# Reading a nanobody interface, change by change

An arginine sits on one strand of the target, an outer membrane lipoprotein-sorting protein from Geobacteraceae, in a site that mixes charged and oily side chains. The binder is a nanobody (VHH). All structures and binding changes described here are computed predictions, not observations.

Target sequence: MRHLKTIVRTALAAGLLTAMLSSVCQAEEAASGQLNRIVAAVFAAYGGEQEVAKVRSVVAKGSIVDFMKDKQGAYARYYARPQKLRIEIMPDQGGEVRVLDGMRGWQGSTEALREARPVTIQSMHYQYGYLDLPMGLADRSYGVSYQGRKEYQGKPYDLLHVEVKGAPQLRVFIDPETHLIARVAADFNMGMGSSELSTVYEDFRRVGKVLFPHRLVNYAGNMKLSVISLSELQVNSDIPKEMFAPGMGTYQ

Starting binder: QVQLQESGGGLVQAGGSLRLSCAASGITLSNTDMAWYRQTPGKQRERIAIIYIDGSIYYVDSVKGRFTISRDDAKNTMYLQMNSLIPEDTAVYYCNLKFFSPYRDTNFWGRGTQVTVSS

In silico complex, binder last:
């Protein structure tokens, strides 16, 4: 009687534990399977995982419309993996320059760069993601999790949470019909409160074998801040290392 | 369109008090460094008080202990309480917001409000 009750309890507990572990494994396998399908569709839409993985650098140029200042200016972006970014906005004299190299960043004019504040460095890592998200998914350097199908402004999206080093957690909205990144949002902790910054990705064009967004619309909450319109984009060109450093003087 | 409107300036006797307000529209204060500047005739504009985006506060020595900077997020308004005023405090006072965004920082300035301290 004791041995039978012990055997039945042990077998029942093992059966329940096995069923619970099997159910957890099936749930994890289903969630991982959905993530893998979404990411595979993203790679296919962008030009294929192998072609995406070949991107090491981008030089993109165009214009920016600044709705806070009601002005337009020249825009340049220099991007190199890993974690190198230079942004130039040239409306007039000296312009605005931001430089990121790993966990260090600088901001100012072409004539004088100063070390950036921590929150500005976080924002530069967010901007680094404008181009890097497909590449970071391809090399699996990001922490990625699927958050389900979520509605935004009356439209359904596949929502990913993406961990990019140096940025706040990214909320990445994948269009379930095109499989392209349609929107990215992040909450910046400003010490006294948090603020949502977001970017809408539009006007995808193929450069070589890979798609790139050529229109980026930036928001703080519901307030439109700017529109970046790219007119030229070069993939894997050589970028001098000095472009990602706090240089002195004017270079034209 | 971002606009900053200062109010609360005027004429006051030495030893008196004033409270300046800076009401912001088209922007929220949560993404900003917020500061008060003043300018006397023939001198450069100086920053006298700031609330940094992380909530830390700094004052220049000439106003420390007499002036208090604060904010009211519900009213989207920054304040400068000025106590124990002296004639050397006579100036045009400007509010300043520096807004942080993913791609650039932007400064906004009010038109200024006159403070005159009579002896």
């Amino acid at each position: 009687m004791r041995h039978l009750k012990t055997i039945v309890r042990t077998a029942l507990a093992a059966g329940l534990l096995t069923a619970m572990l099997s159910s957890v494994c099936q749930a994890e396998e289903a969630a991982s399977g959905q993530l893998n399908r979404i990411v595979a569709a993203v790679f296919a839409a962008y030009g294929g995982e192998q072609e995406v993985a070949k991107v090491r650098s981008v030089v993109a140029k165009g214009s920016i419309v600044d709705f806070m200042k009601d002005k337009q200016g020249a825009y340049a972006r220099y991007y190199a993996r890993p974690q190198k970014l230079r942004i130039e906005i040239m409306p007039d004299q000296g312009g605005e320059v931001r430089v990121l190299d790993g966990m260090r960043g600088w901001q100012g004019s072409t004539e004088a760069l100063r070390e950036a504040r921590p929150v500005t460095i976080q924002s530069m890592h967010y901007q680094y993601g404008y181009l890097d998200l497909p590449m970071g998914l391809a090399d699996r350097s990001y922490g990625v999790s699927y958050q389900g199908r979520k509605e935004y402004q009356g439209k359904p999206y596949d929502l990913l949470h993406v961990e990019v080093k140096g940025a706040p957690q990214l909320r990445v909205f994948i269009d379930p019909e095109t499989h392209l990144i349609a929107r990215v949002a992040a909450d910046f902790n400003m010490g006294m409160g948090s603020s949502e910054l977001s970017t809408v990705y539009e006007d995808f064009r193929r450069v070589g074998k890979v798609l790139f967004p050529h229109r980026l619309v930036n928001y703080a909450g519901n307030m439109k801040l700017s529109v970046i319109s790219l007119s030229e984009l070069q993939v894997n060109s050589d970028i001098p290392k000095e472009m990602f450093a706090p240089g002195m003087g004017t270079y034209q | 369109q971002v606009q900053l409107q200062e109010s609360g300036g005027g004429l006051v006797q030495a030893g008196g008090s004033l409270r300046l307000s800076c009401a912001a529209s088209g922007i929220t204060l949560s993404n900003t460094d917020m500061a008060w500047y003043r300018q006397t005739p023939g001198k450069q504009r100086e920053r006298i008080a700031i609330i940094y985006i992380d909530g830390s506060i700094y004052y220049v020595d000439s106003v420390k202990g007499r002036f208090t900077i604060s904010r009211d997020d519900a009213k989207n308004t920054m304040y400068l309480q000025m106590n124990s005023l002296i004639p050397e405090d006579t100036a045009v006072y400007y509010c300043n917001l520096k807004f942080f965004s993913p791609y650039r920082d932007t400064n906004f300035w009010g038109r200024g409000t006159q403070v005159t301290v009579s002896s």

Numbering runs sequentially along each chain, without an antibody scheme, so that arginine is the target's Arg98. Every change is in the binder, and each variant is compared with the parent, the best design so far. The first parent is the starting binder, which cannot be placed on the target with confidence.

## 1. Y103I

Problem: Indicate whether Y103I, in CDR3, is predicted to raise, lower or preserve binding.

Solution: It roughly preserves it. Isoleucine replaces an aromatic ring and its hydroxyl with a branched hydrocarbon. Neither design has a reliable placement, so no contacts can be compared, and the parent stays.

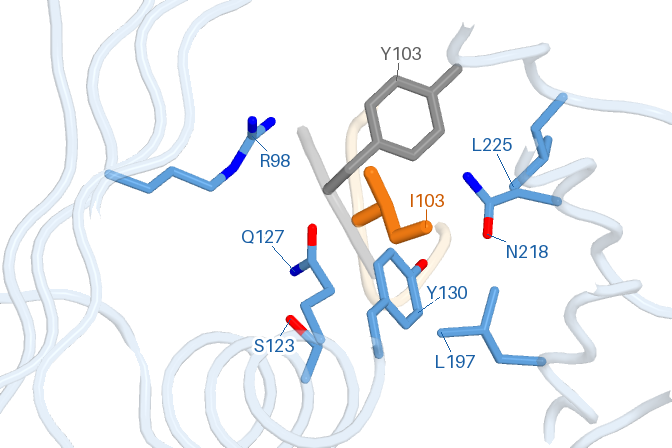
Y103I with target Arg98, Gln127 and Leu225; in close-ups, the old side chain is gray, the new one orange and target residues blue. In every panel, a dashed line is a polar contact in that particular model; the discussion ignores those that don't recur across predictions.

## 2. I53Y

Problem: Evaluate the predicted effect of I53Y, in CDR2, on affinity.

Solution: Predicted affinity decreases, and the change is dropped. Tyrosine is bulkier and more polar than isoleucine, but with both poses uncertain, contacts cannot explain the loss.

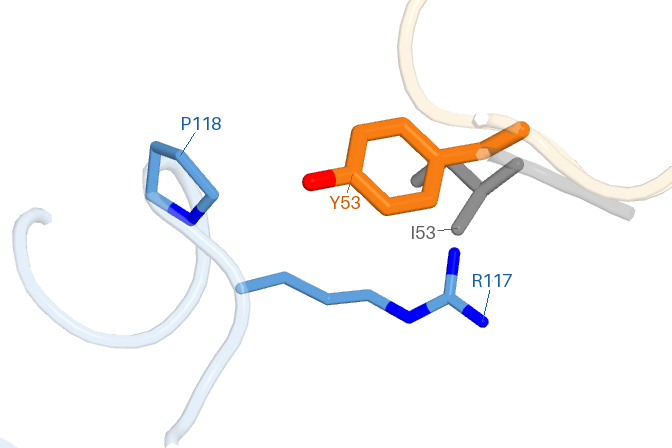
I53Y with target Arg117 and Pro118, the old binder laid onto the new pose.

## 3. Y103S and D105E

Problem: Do Y103S and D105E, both in CDR3, improve the modelled fit to the target?

Solution: No, predicted binding is essentially unchanged. Removing a ring and lengthening an acidic side chain leave the placement unresolved. The parent stays.

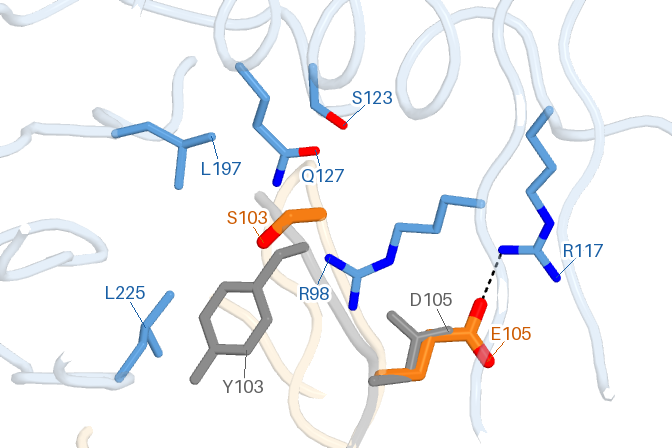
Y103S and D105E with target Arg98, Arg117 and Leu225, the old binder laid onto the new pose.

## 4. G55P and Y103R

Problem: Is the variant with G55P in CDR2 and Y103R in CDR3 predicted to be the better binder?

Solution: No, it is predicted worse and is discarded. Proline restricts the backbone and arginine adds positive charge, but without a dependable pose neither can be blamed.

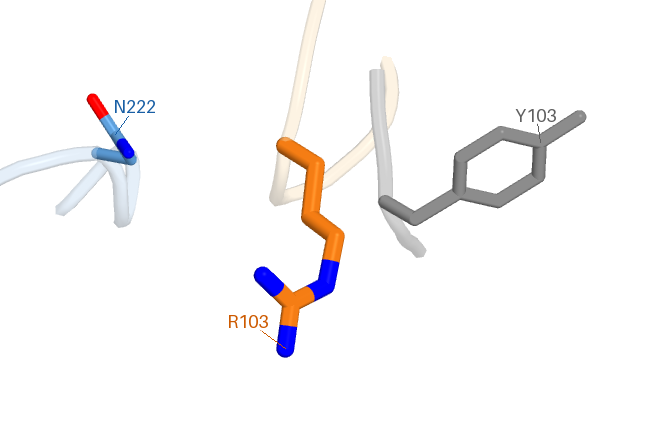
Y103R with target Asn222, the old binder laid onto the new pose.

## 5. G55E and F99N

Problem: Is predicted binding preserved, improved or reduced following G55E in CDR2 and F99N in CDR3?

Solution: Reduced, so the parent stays. One loop gains an acid and the other loses an oily ring. The interface remains too uncertain to show which matters.

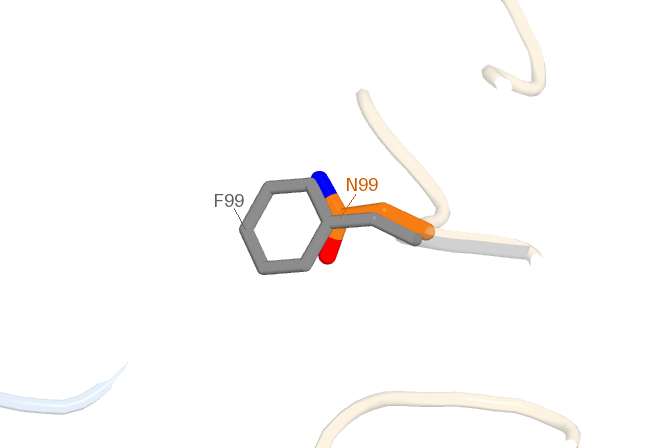
F99N, the old binder laid onto the new pose, with no target residue close enough to draw.

## 6. S30G and P102D

Problem: State whether S30G in CDR1 with P102D in CDR3 is favourable for predicted binding.

Solution: Unfavourable, and neither is kept. Both changes allow more backbone freedom, which might make the loops harder to order, though no trustworthy contacts support that inference.

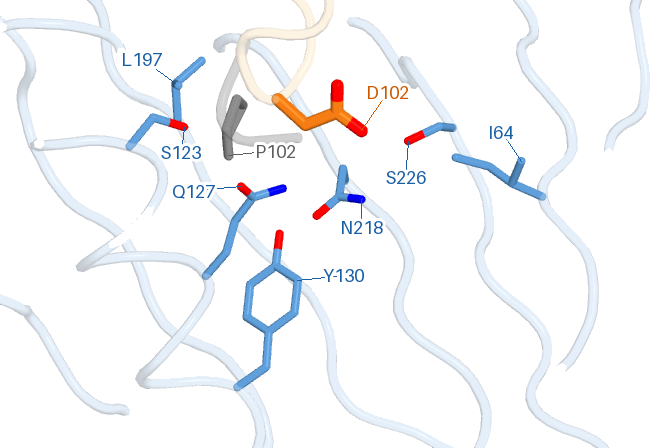
P102D with target Gln127, Leu197 and Asn218.

## 7. S101R and N107S

Problem: Indicate whether S101R and N107S, both in CDR3, are expected to raise, lower or preserve binding.

Solution: They lower it and are dropped. A long cation replaces a small serine, and an amide shrinks to a hydroxyl. The pose is still doubtful, leaving the cause open.

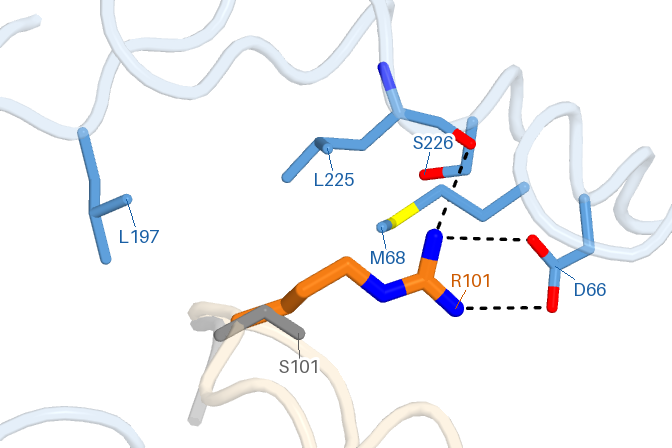
S101R with target Asp66, Met68 and Leu225.

## 8. I27K and F108L

Problem: Evaluate the computed effect on affinity of I27K in CDR1 with F108L in CDR3.

Solution: There is no discernible effect. Adding a charge and trading a ring for leucine bring no clear placement, so the tie says little about either position. The parent stays.

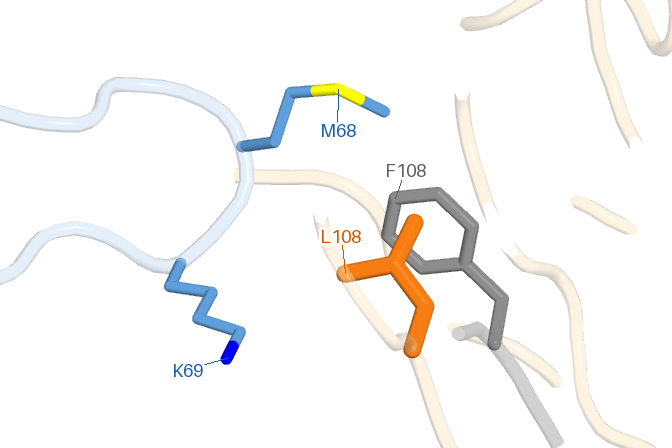
F108L with target Met68 and Lys69.

## 9. G26R and Y103I

Problem: Do G26R in CDR1 and Y103I in CDR3 improve modelled complementarity?

Solution: No, predicted binding is about the same, and the parent stays. Y103I alone also ties, so the arginine appears to add little. The binder's position remains unsettled.

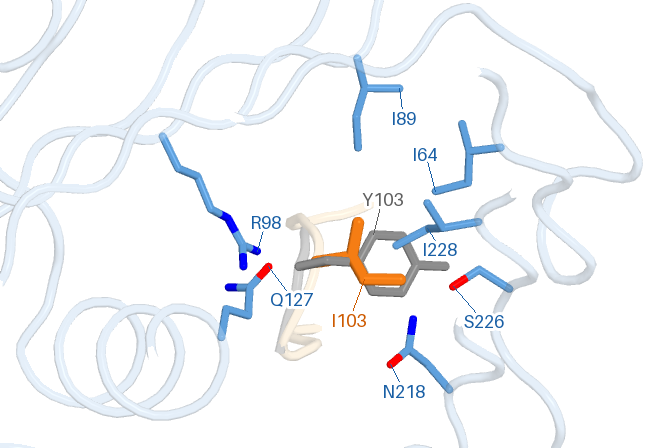
Y103I with target Ile64, Ile89 and Arg98.

## 10. D33Y

Problem: Is the D33Y variant, changed in CDR1, predicted to be the better binder?

Solution: No, it is predicted comparable and is not kept. An aromatic ring replaces a negative charge, yet no convincing interface forms.

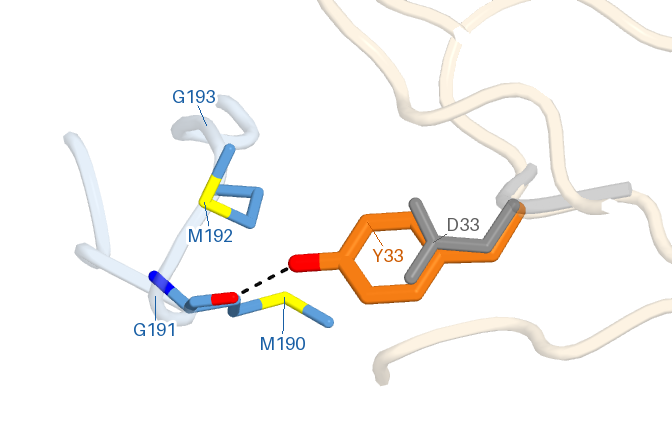
D33Y with target Met190, Gly191 and Met192, the old binder laid onto the new pose.

## 11. N31F

Problem: Is predicted binding preserved, improved or reduced following N31F in CDR1?

Solution: Improved, and this variant becomes the parent. With Asn31 the binder has no reliable pose. With Phe31 it has one, and the ring rests against the target's Phe188, Met190, Ser195, Leu197 and Ala220.

This largely hydrophobic patch offers little to a polar amide, whereas a phenyl ring can shield it from water. That burial probably anchors the binder. Because the change comes alone, the gain can be assigned to it.

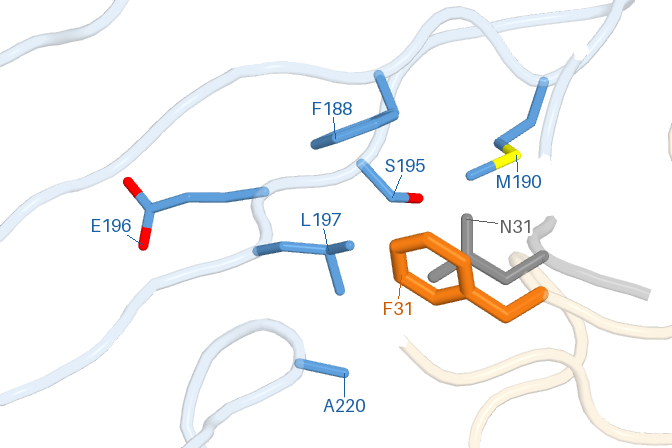
N31F with target Phe188, Met190, Ser195, Leu197 and Ala220.

## 12. Y103T and R104T

Problem: State whether Y103T with R104T, both in CDR3, is favourable for predicted binding.

Solution: Favourable, and both are carried forward. In the parent, Tyr103 lies against the target's Ile64, Asp66, Ile89, Leu225 and Ser226, hydrogen bonding to Asp66 and the Leu225 backbone. Thr103 keeps only the contacts with Ile64 and Ile89.

Next door, Arg104 touches the target's Glu96. Thr104 retains that contact, adds Lys69 and Ile89, and takes over hydrogen bonding to Asp66. Elsewhere, binder Phe100 meets target Val119, binder Pro102 meets target Leu225, and the backbone of binder Asp105 hydrogen bonds to target Lys69.

The shorter side chains may let the loop seat more closely while still satisfying Asp66. Their separate contributions are unknown.

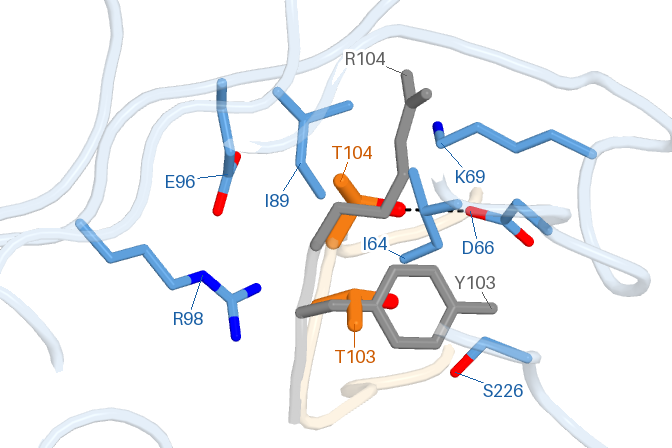
Y103T and R104T with target Ile64, Asp66, Lys69, Ile89 and Glu96.

## 13. S101A and P102E

Problem: Indicate whether S101A and P102E, both in CDR3, are predicted to raise, lower or preserve binding.

Solution: They lower it sharply, and the parent stays. Both positions keep their backbone hydrogen bonds to the target's Arg98, and Ala101 adds contact with target Leu225. Unlike Pro102, Glu102 neither touches the target's Leu197 and Leu225 nor bonds through its backbone to Gln127. It still lies against Gln127 and gains hydrogen bonds to Asn218 and Ser226.

These new bonds may not repay the cost of losing proline's rigidity and placing a charge near oily residues. The loss with P102D fits that reading, although neither acid is tested alone.

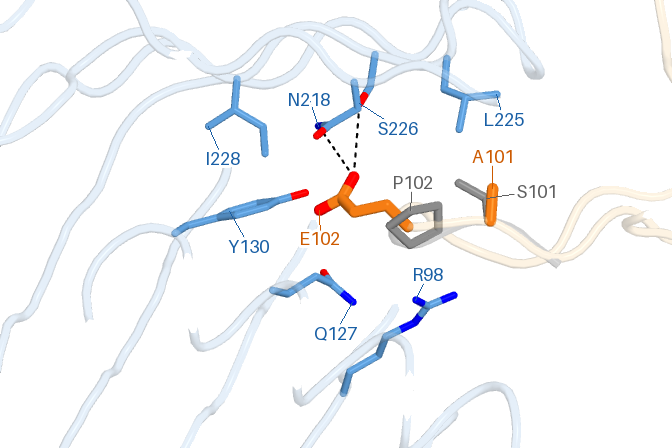
P102E and S101A with target Arg98, Gln127, Asn218, Leu225 and Ser226.

## 14. F31N and T103F

Problem: Evaluate the predicted effect on affinity of F31N in CDR1 with T103F in CDR3.

Solution: Predicted affinity falls steeply, and both are rejected. In the parent, Phe31 covers the target's Phe188, Ser195 and Leu197, while Thr103 touches its Ile64 and Ile89. The variant can no longer be placed reliably.

Losing Phe31 is the likelier cause, since variant 11 holds a pose with an aromatic residue at 103. A cost from Phe103 cannot be excluded.

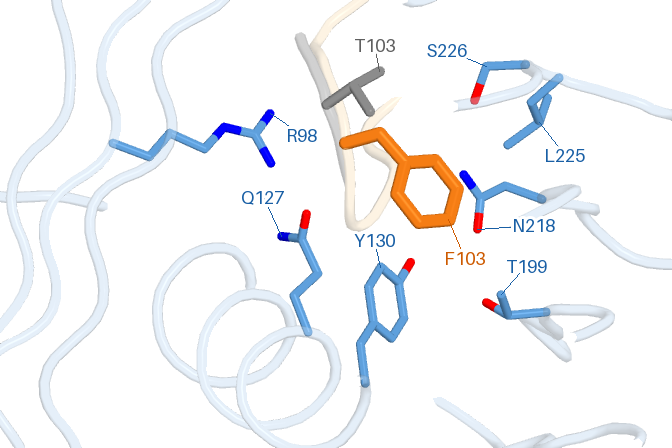
T103F with target Arg98, Gln127 and Leu225.

## 15. D33S and I53V

Problem: Do D33S in CDR1 and I53V in CDR2 improve modelled complementarity?

Solution: No, predicted binding worsens greatly, and the parent stays. Its Asp33 forms a salt bridge with the target's Arg117, and its Ile53 nestles against target Val119 and Met190. Serine lacks the charge, valine has less reach, and the variant's pose becomes uncertain.

Either loss could be responsible. D33Y ties earlier, but against a parent with no established salt bridge to lose.

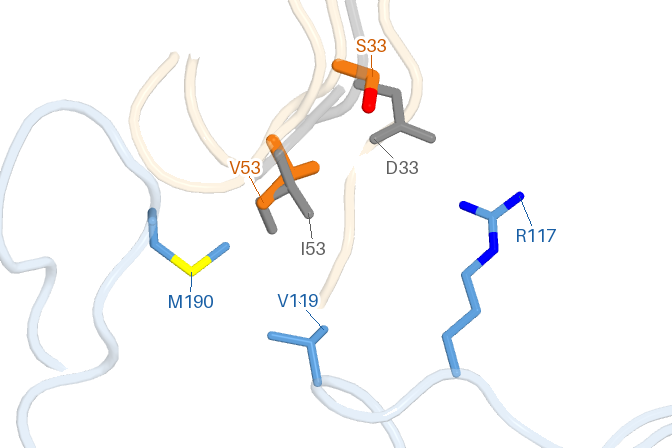
I53V and D33S with target Arg117, Val119 and Met190.

## 16. S101Y and D105Y

Problem: Is the variant with S101Y and D105Y, both in CDR3, predicted to be the better binder?

Solution: No, it is predicted far worse and is discarded. The parent's Ser101 bonds through its backbone to target Arg98. Its Asp105 forms a salt bridge with Arg98 and hydrogen bonds to the target's Gln107 and, through the backbone, Lys69, despite the like charge of target Glu96 nearby.

With the tyrosines, no dependable pose remains. Crowding at 101, loss of the charge at 105, or both could explain this.

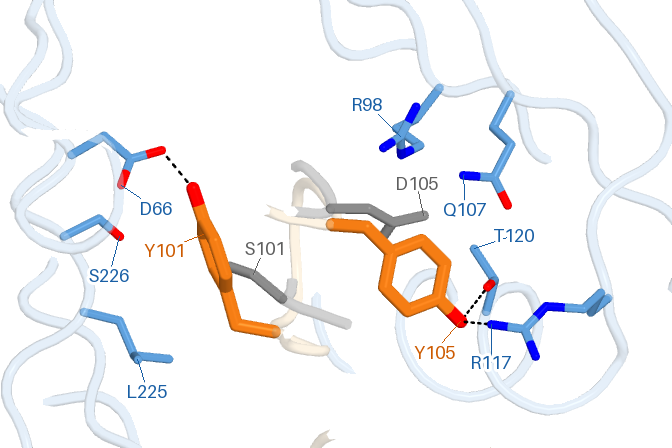
S101Y and D105Y with target Asp66, Arg98 and Gln107.

## 17. S30D and S101G

Problem: Is predicted binding preserved, improved or reduced following S30D in CDR1 and S101G in CDR3?

Solution: Improved, and both are kept. Ser30 only grazes the target's Ser195, whereas Asp30 sits against it and forms a hydrogen bond. Gly101 retains the backbone bond that Ser101 makes to target Arg98, showing that this bond needs no side chain.

Binder Pro102 now lies against target Asn218 and no longer against Gln127 or Leu197, while binder Phe100 leaves target Arg117. The gain may reflect the new hydrogen bond, a loop eased by glycine, or both.

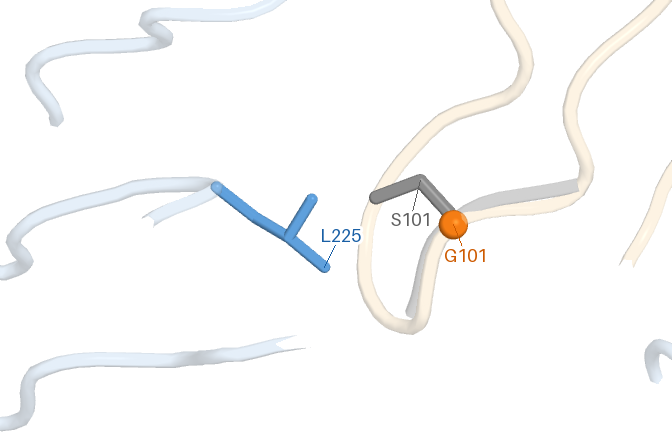
S101G with target Leu225.

## What the target wants from a binder

Variant 17 is the best design overall, carrying S30D, N31F, S101G, Y103T and R104T. It is predicted to bind far better than the start, with moderate confidence in the interface.

Final binder: QVQLQESGGGLVQAGGSLRLSCAASGITLDFTDMAWYRQTPGKQRERIAIIYIDGSIYYVDSVKGRFTISRDDAKNTMYLQMNSLIPEDTAVYYCNLKFFGPTTDTNFWGRGTQVTVSS

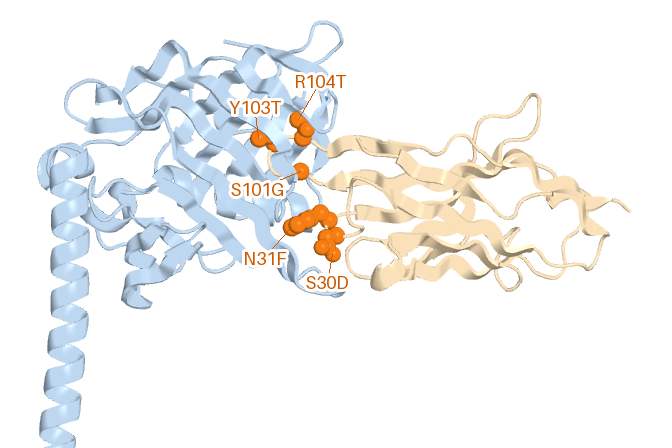
The final complex, with the target pale blue, the binder pale orange and side chains that differ from the start as orange spheres.

The predictions most directly favour a hydrophobic ring at binder position 31, covering the target's Phe188, Met190 and Leu197. Around it, they favour Asp30 for target Ser195, Asp33 for target Arg117, and an oily Ile53 for target Val119 and Met190.

In CDR3, they favour a compact Gly101, Pro102 and Thr103 stretch whose backbone hydrogen bonds to target Arg98, with Asp105 supplying the opposite charge. The small, polar Thr104 bonds to the target's Asp66 and Lys69. Binder Phe99 adds hydrophobic contact with target Met68, Met223 and Leu225, and binder Phe100 with target Val119.

The predictions argue against returning to asparagine at 31, replacing Ile53, putting bulk at 101 or an acid at 102, and removing the acids at 33 and 105 once their salt bridges form. Most of these warnings come from paired changes, so they are less certain than the case for Phe31.